# Designing a minibinder for CD209 antigen-like protein C

The target is CD209 antigen-like protein C isoform X3 from Phyllopteryx taeniolatus.

Target sequence: MTVKLQWNGINPNVTCHGCQPKEEQEQQQDLLYKQVCDTKKENPINCCRHGWFRHASNCYLPYREKRKNWKDAQNHCESMNSLLVKIETDDEQAFLTDLVDDHDLQPSAWIGLNDIEVEGQFKWVDGTDLSDLTFWEPKEPNNNHEVHGQDCVTIKARKKAKKSNKRNKKDVKWYHSWDDVICNARRYFMCKACILCDYLD

Starting binder sequence: QPPTPAEERRREAMKEANRRLWKLPENEKFIDIRNKIGDLIEEAATNPDMPAEEYDKILKEVLALLDELEAKLAAAAQ

This is the structural model for those sequences.
Amino acid sequence: MTVKLQWNGINPNVTCHGCQPKEEQEQQQDLLYKQVCDTKKENPINCCRHGWFRHASNCYLPYREKRKNWKDAQNHCESMNSLLVKIETDDEQAFLTDLVDDHDLQPSAWIGLNDIEVEGQFKWVDGTDLSDLTFWEPKEPNNNHEVHGQDCVTIKARKKAKKSNKRNKKDVKWYHSWDDVICNARRYFMCKACILCDYLD
Amino acid sequence: QPPTPAEERRREAMKEANRRLWKLPENEKFIDIRNKIGDLIEEAATNPDMPAEEYDKILKEVLALLDELEAKLAAAAQ
């Protein structure tokens, strides 16, 4: 695929694709995708693959065809040039919490966070450590899962409680939805890839 | 209340079974047995009121299925 550049030499006729870097991918292709996403910060005209949902500069897949353990889910995302989601902002977390509910990803959906390498020390799939920006449910993470080994993190599907008609009302508590689950359990999951953005003036 | 020594041994055995499962190579031919092991481990992990006898039954089944899966993977690698 050829990417046409109007501001950076990237071809604007390129079909939108994820730009998740993979170590096995060629370095040159990875740099090109990052350039497209990074340089189109203003008001990009973006598209996502069929079945993927856009939020800001990223595309997200709520995968519901089959529950998988964490490793299989990550491998599935990687086969689509994407990763299990890394969550970097409050807005992203709120969007993903809604995505879980909208697609009925019961009981929860994997995200790209686990403590597999060092028990108790959570890391994102890109190797970065968990920062102070966290969205644990109250009481989470809990000790019951630590008794049985390494944990992986989910966004919990909401119990159907009667709510006001304002699902998107700013309530920091409503999108604090992380739960730790043993990594060998089977869950739905969400993949994230950045958008190859076209500039159209 | 603290767990009895028997409860601690059972939990440690299940934790080790979970680690055994995690370290095994992926093989699509045996995904059903792998998934069953994971489901059983999760059932034990998420049911704090499980009677000891039921926990022991699940642990025995997990260990037997792990032995079977390891044998199948070894045979397929030949």

All structures and binding effects described here are predicted by computation, not measured in a laboratory.

## Helix 1 and the end of helix 2

What happens with L21I and Y55V, when the binder's Leu21 (helix 1) rests against target Asn184 and its Tyr55 (helix 3) grazes target His148?

Predicted binding is greatly reduced, and no reliable complex emerges. Isoleucine's branch near the backbone may fit poorly, or valine may support the fold less well, but neither mutation is isolated.

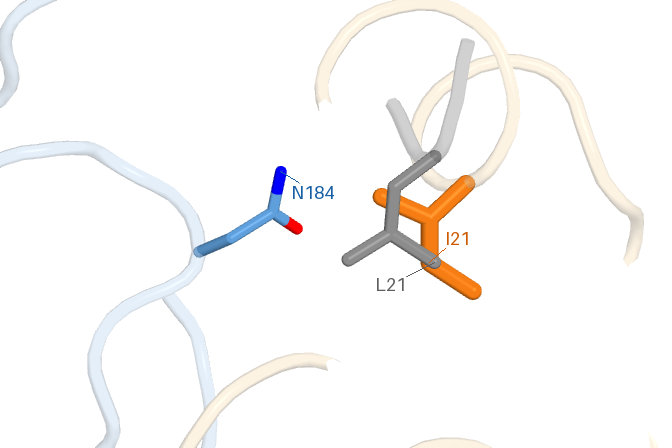
L21I beside target Asn184, with the old side chain gray, the new one orange and the target blue. Dashes in these pictures mark polar contacts in a single prediction; the text follows the consensus of the predictions, so the two can differ.

Binder Ala45, in helix 2, touches target His148. How does A45P fare?

This variant is predicted to bind far more weakly, and its placement is uncertain. Proline lacks a backbone amide hydrogen and probably distorts the helix.

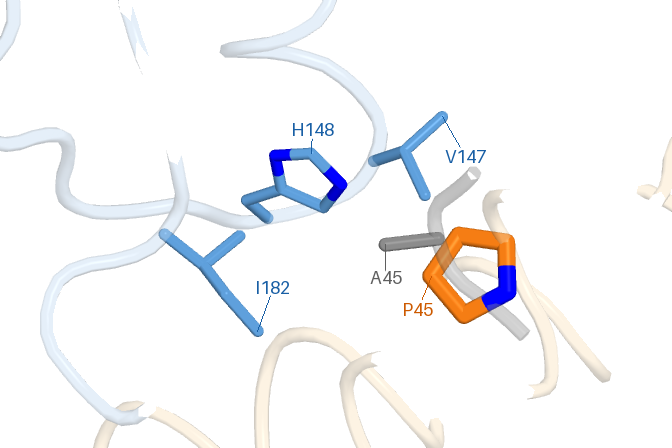
A45P with target Val147, His148 and Ile182.

Does K23D matter, given that binder Lys23 in helix 1 makes no lasting contact with the target?

It is predicted to strengthen binding and joins the parent sequence, the best design so far. Asp23 makes no consistent contact either, so contacts do not explain the gain. A more negative binder might suit this site's many lysines and arginines.

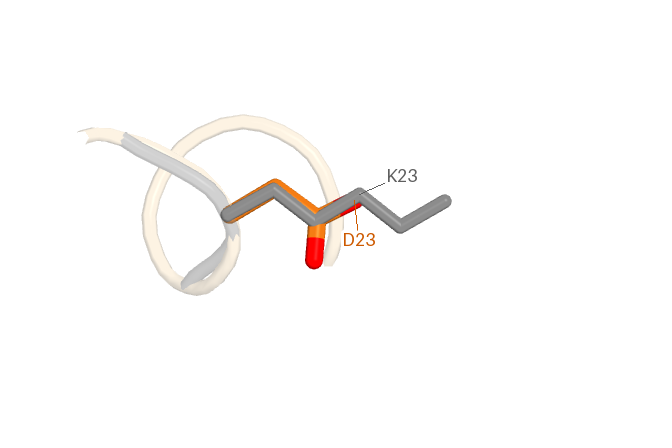
K23D, with no target residue close enough to draw.

What does L21Y do in place of the binder leucine that meets target Asn184?

It is predicted to weaken binding sharply, leaving no dependable model of the complex. Together with the isoleucine variant, this suggests that the position favors leucine's particular shape.

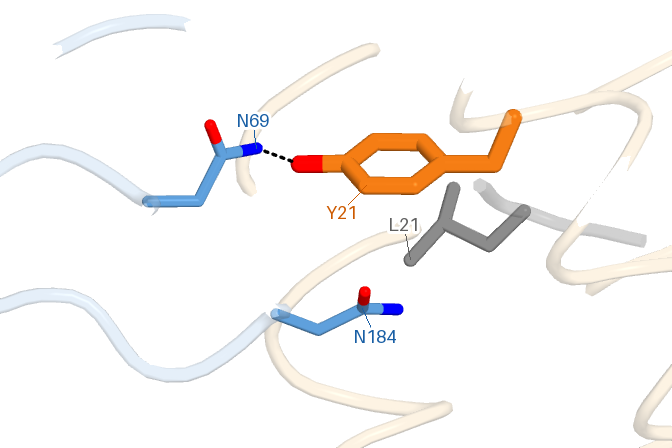
L21Y near target Asn69 and Asn184.

How does A45K, a long, charged replacement for the binder alanine beside target His148, compare?

Predicted binding is reduced. Lys45 lies against target Ile182 instead. With proline also disfavored, a small, helix-friendly residue seems to suit this spot.

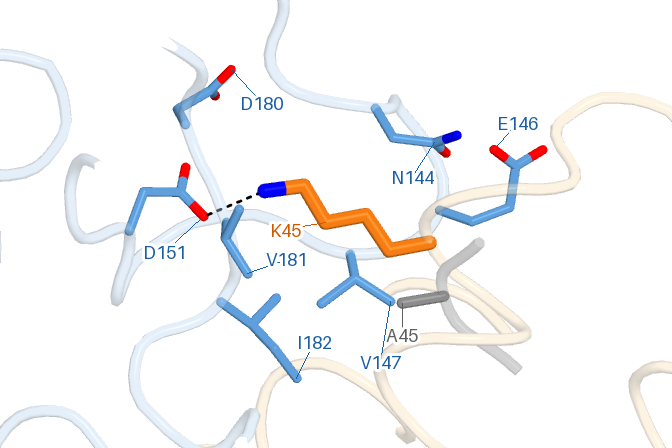
A45K amid target residues including Glu146, Val147 and Ile182.

## Helix 2 and the preceding loop

The binder's loop residue Glu26 touches target Lys71, hydrogen-bonds to Asn75 and sits near the like-charged Asp72. Its Glu42, in helix 2, contacts target Ile182 and Ala185 and forms a salt bridge with Arg187. What follows from E26A with E42K?

The pair is predicted to weaken binding greatly, with no trustworthy arrangement of the chains. Lys42 would plausibly repel target Arg187, although losing Glu26 may contribute.

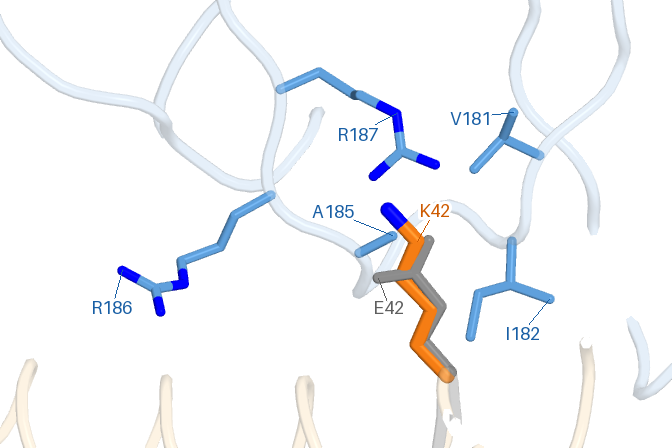
E42K laid onto the earlier design's pose, near target Ile182, Ala185 and Arg187.

Binder Ile41, in helix 2, leans on target Ile182. What is the effect of I41A?

Predicted binding is essentially unchanged, and the parent sequence keeps isoleucine. Ala41 only brushes Ile182, while binder Trp22 gains contact with target Trp70. Bulk at position 41 appears to add little.

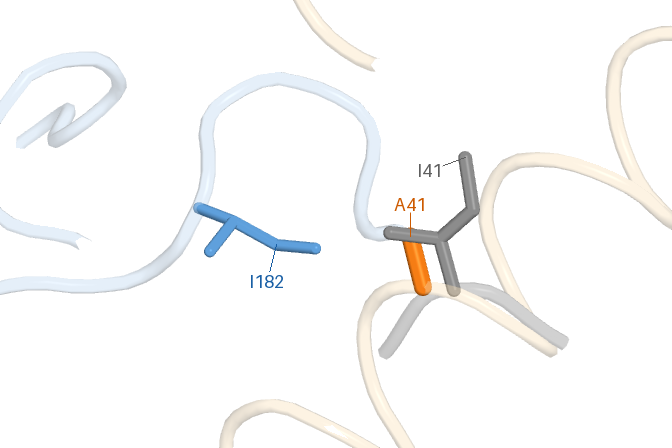
I41A beside target Ile182.

What if E42P alone replaces the binder glutamate that meets target Ile182, Ala185 and Arg187?

The variant is predicted to bind much more weakly and cannot be placed reliably. Proline cannot form the salt bridge and probably bends helix 2 as well.

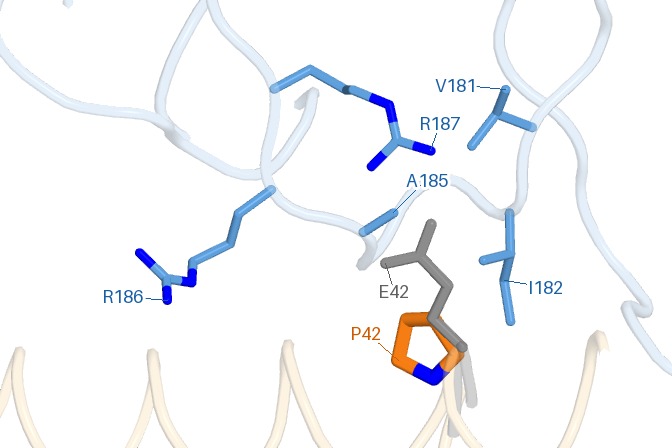
E42P facing target Ile182, Ala185 and Arg187.

Binder Asp39, in helix 2, forms a salt bridge with target Arg186, while binder Tyr55 has no persistent target contact. How do D39P and Y55F fare together?

Predicted binding is severely reduced, with no well-defined complex. A proline that removes a charge pair within a helix is the likelier cause, though Y55F cannot be excluded.

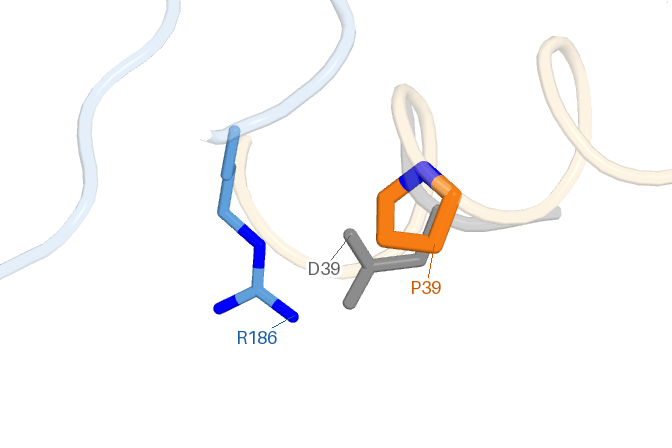
D39P next to target Arg186.

What comes of I31L with E42L, when binder Ile31 in helix 2 skims target Asp72, and binder Glu42 meets target Ile182, Ala185 and Arg187?

These mutations are predicted to weaken binding greatly, and the new contacts are uncertain. Leucine offers nonpolar surface but no charge for Arg187, which may explain the loss. The share due to I31L is unknown.

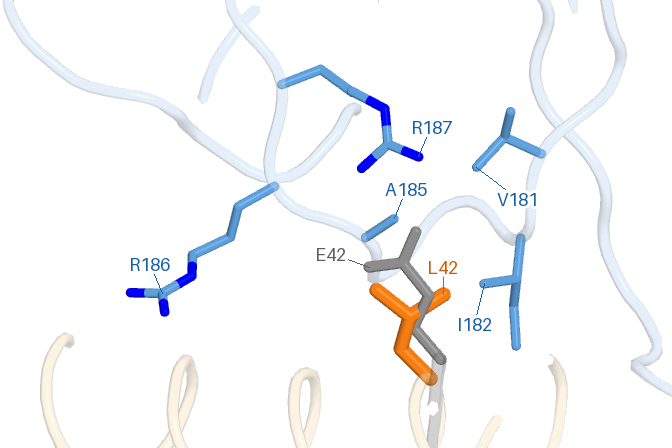
E42L with target Ile182, Ala185 and Arg187.

Binder Asn35, in helix 2, lies against target Arg186. What does N35Y do?

This variant is predicted to bind more tightly and becomes the parent sequence. Tyr35 keeps that contact, reaches target Lys68 and Asn69, and hydrogen-bonds to Asp72 and the Asn69 backbone. Its ring probably suits the long stems of the basic side chains, while its hydroxyl can find polar partners.

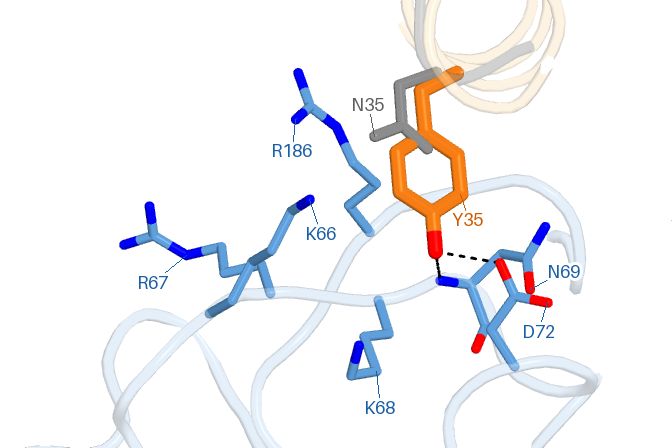
N35Y among target Lys68, Asn69, Asp72 and Arg186.

With binder Tyr35 engaging target Lys68, Asn69, Asp72 and Arg186, and binder Ile41 touching target Val147 and Ile182, what do Y35K and I41M bring?

Predicted binding falls steeply, and no convincing complex remains. Lysine gives up the ring and would put positive charge beside basic target residues, a plausible penalty, although Met41 may also play a part.

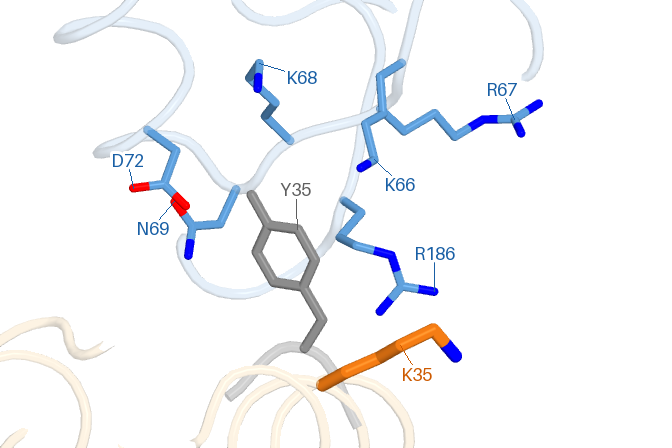
Y35K near target Lys68, Asn69, Asp72 and Arg186.

## Helix 1 and the following loop

In helix 1, binder Asn18 touches target Val147 and makes backbone and side-chain hydrogen bonds with Asn184. Binder Trp22 nestles against target Lys71, Ile116, Gln150 and Cys183, with a backbone hydrogen bond to Lys71. How do N18D and W22F affect binding?

Predicted binding is improved, and both enter the parent sequence. These hydrogen bonds persist, though Asp18 no longer touches Val147, nor Phe22 Gln150. Binder Glu26 shifts from target Lys71 to Asp72, and binder Tyr35 settles against Asp72 but loses its hydrogen bond to the Asn69 backbone. The contacts offer no clear explanation. Added negative charge or a smaller ring might help, but neither mutation can be credited alone.

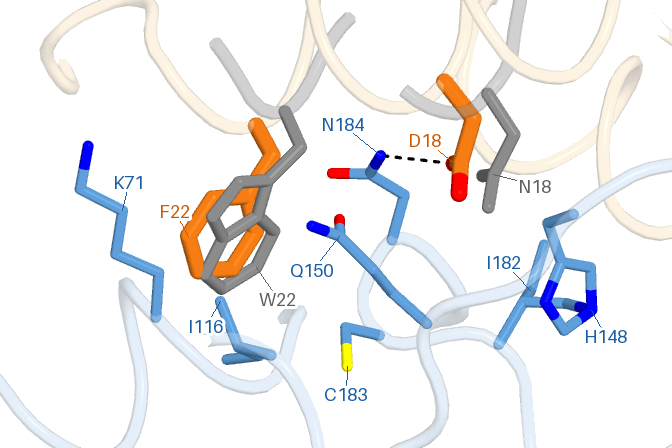
W22F and N18D with target residues including Lys71, Ile116, Cys183 and Asn184.

Binder Leu24, in the loop, makes glancing contact with target Lys71. What about L24Y?

It is predicted to weaken binding. Tyr24 still only grazes Lys71, while binder Glu26 regains its contact with Lys71 and binder Tyr35 its hydrogen bond to the target's Asn69 backbone. These contacts do not account for the loss.

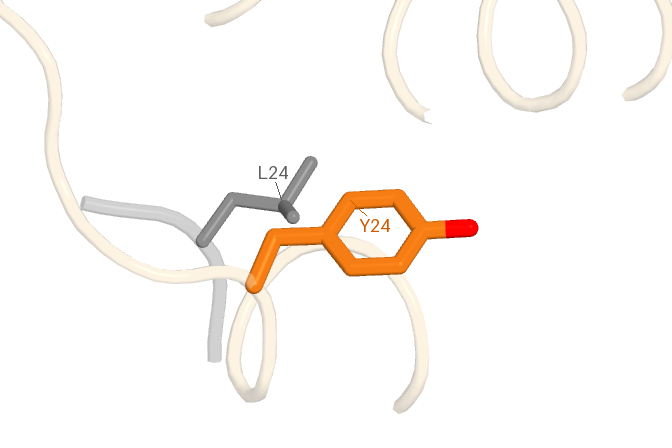
L24Y, with no target residue near enough to show.

What happens when R11Y replaces the binder's helix 1 arginine, which forms a salt bridge with target Glu146?

Predicted binding is about the same, so Arg11 stays. Tyr11 rests on target Val147, perhaps trading the charge pair for a nonpolar contact of similar value.

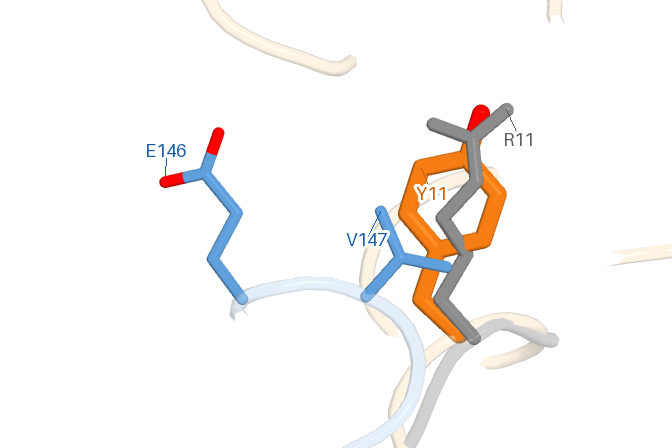
R11Y beside target Glu146 and Val147.

## Helix 2 opposite target Arg187

Binder Glu42 still touches target Ile182 and Ala185 and pairs with Arg187. What does E42D, with the same charge on a shorter side chain, do?

The variant is predicted to bind far more weakly. Asp42 keeps the salt bridge and the Ala185 contact but loses Ile182. Binder Glu26 and Tyr35 stop resting against target Asp72 and gain hydrogen bonds to Asn75 and the Asn69 backbone, respectively. Charge alone appears insufficient, and glutamate's reach probably matters too.

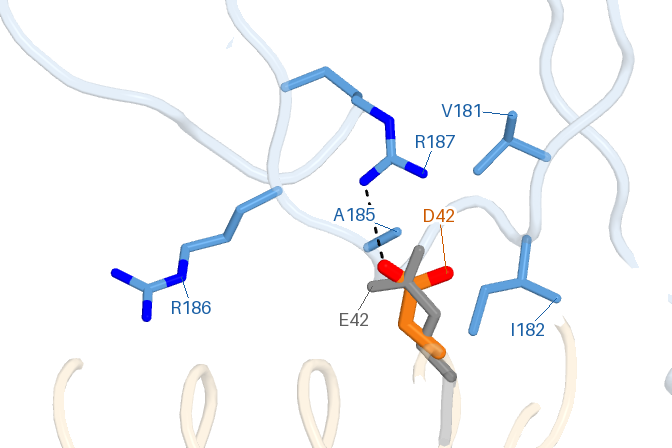
E42D opposite target Ile182, Ala185 and Arg187.

## The whole interface

The best design carries N18D, W22F, K23D and N35Y, and is predicted to bind far more tightly than the starting binder, in a confidently modelled complex.

Final sequence: QPPTPAEERRREAMKEADRRLFDLPENEKFIDIRYKIGDLIEEAATNPDMPAEEYDKILKEVLALLDELEAKLAAAAQ

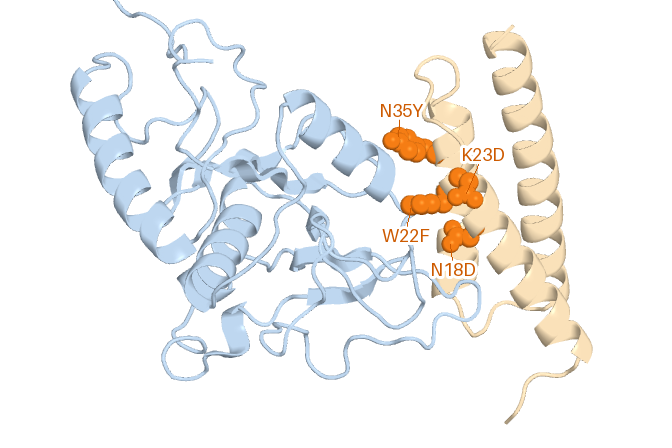
The final complex, with the target pale blue, the binder pale orange and side chains that differ from the start as orange spheres.

On binder helix 2, the predictions favor tyrosine at 35 against target Lys68, Asn69, Asp72 and Arg186, glutamate at 42 spanning target Ile182 and Arg187, and a small residue at 45. Binder Arg34 and Asp39 add salt bridges to target Asp72 and Arg186, respectively.

On helix 1, they favor leucine at 21 and aspartate at 23, along with the combination of Asp18, hydrogen-bonded to target Asn184, and Phe22, set against target Lys71, Ile116 and Cys183. Binder Lys15 pairs with target Glu119, though its importance is untested.

Binder positions 11 and 41 tolerate some change. The predictions argue against proline in helix 2, tyrosine at 21 or 24, lysine at 45 and probably at 35, and every tested replacement of Glu42, even one that keeps its charge.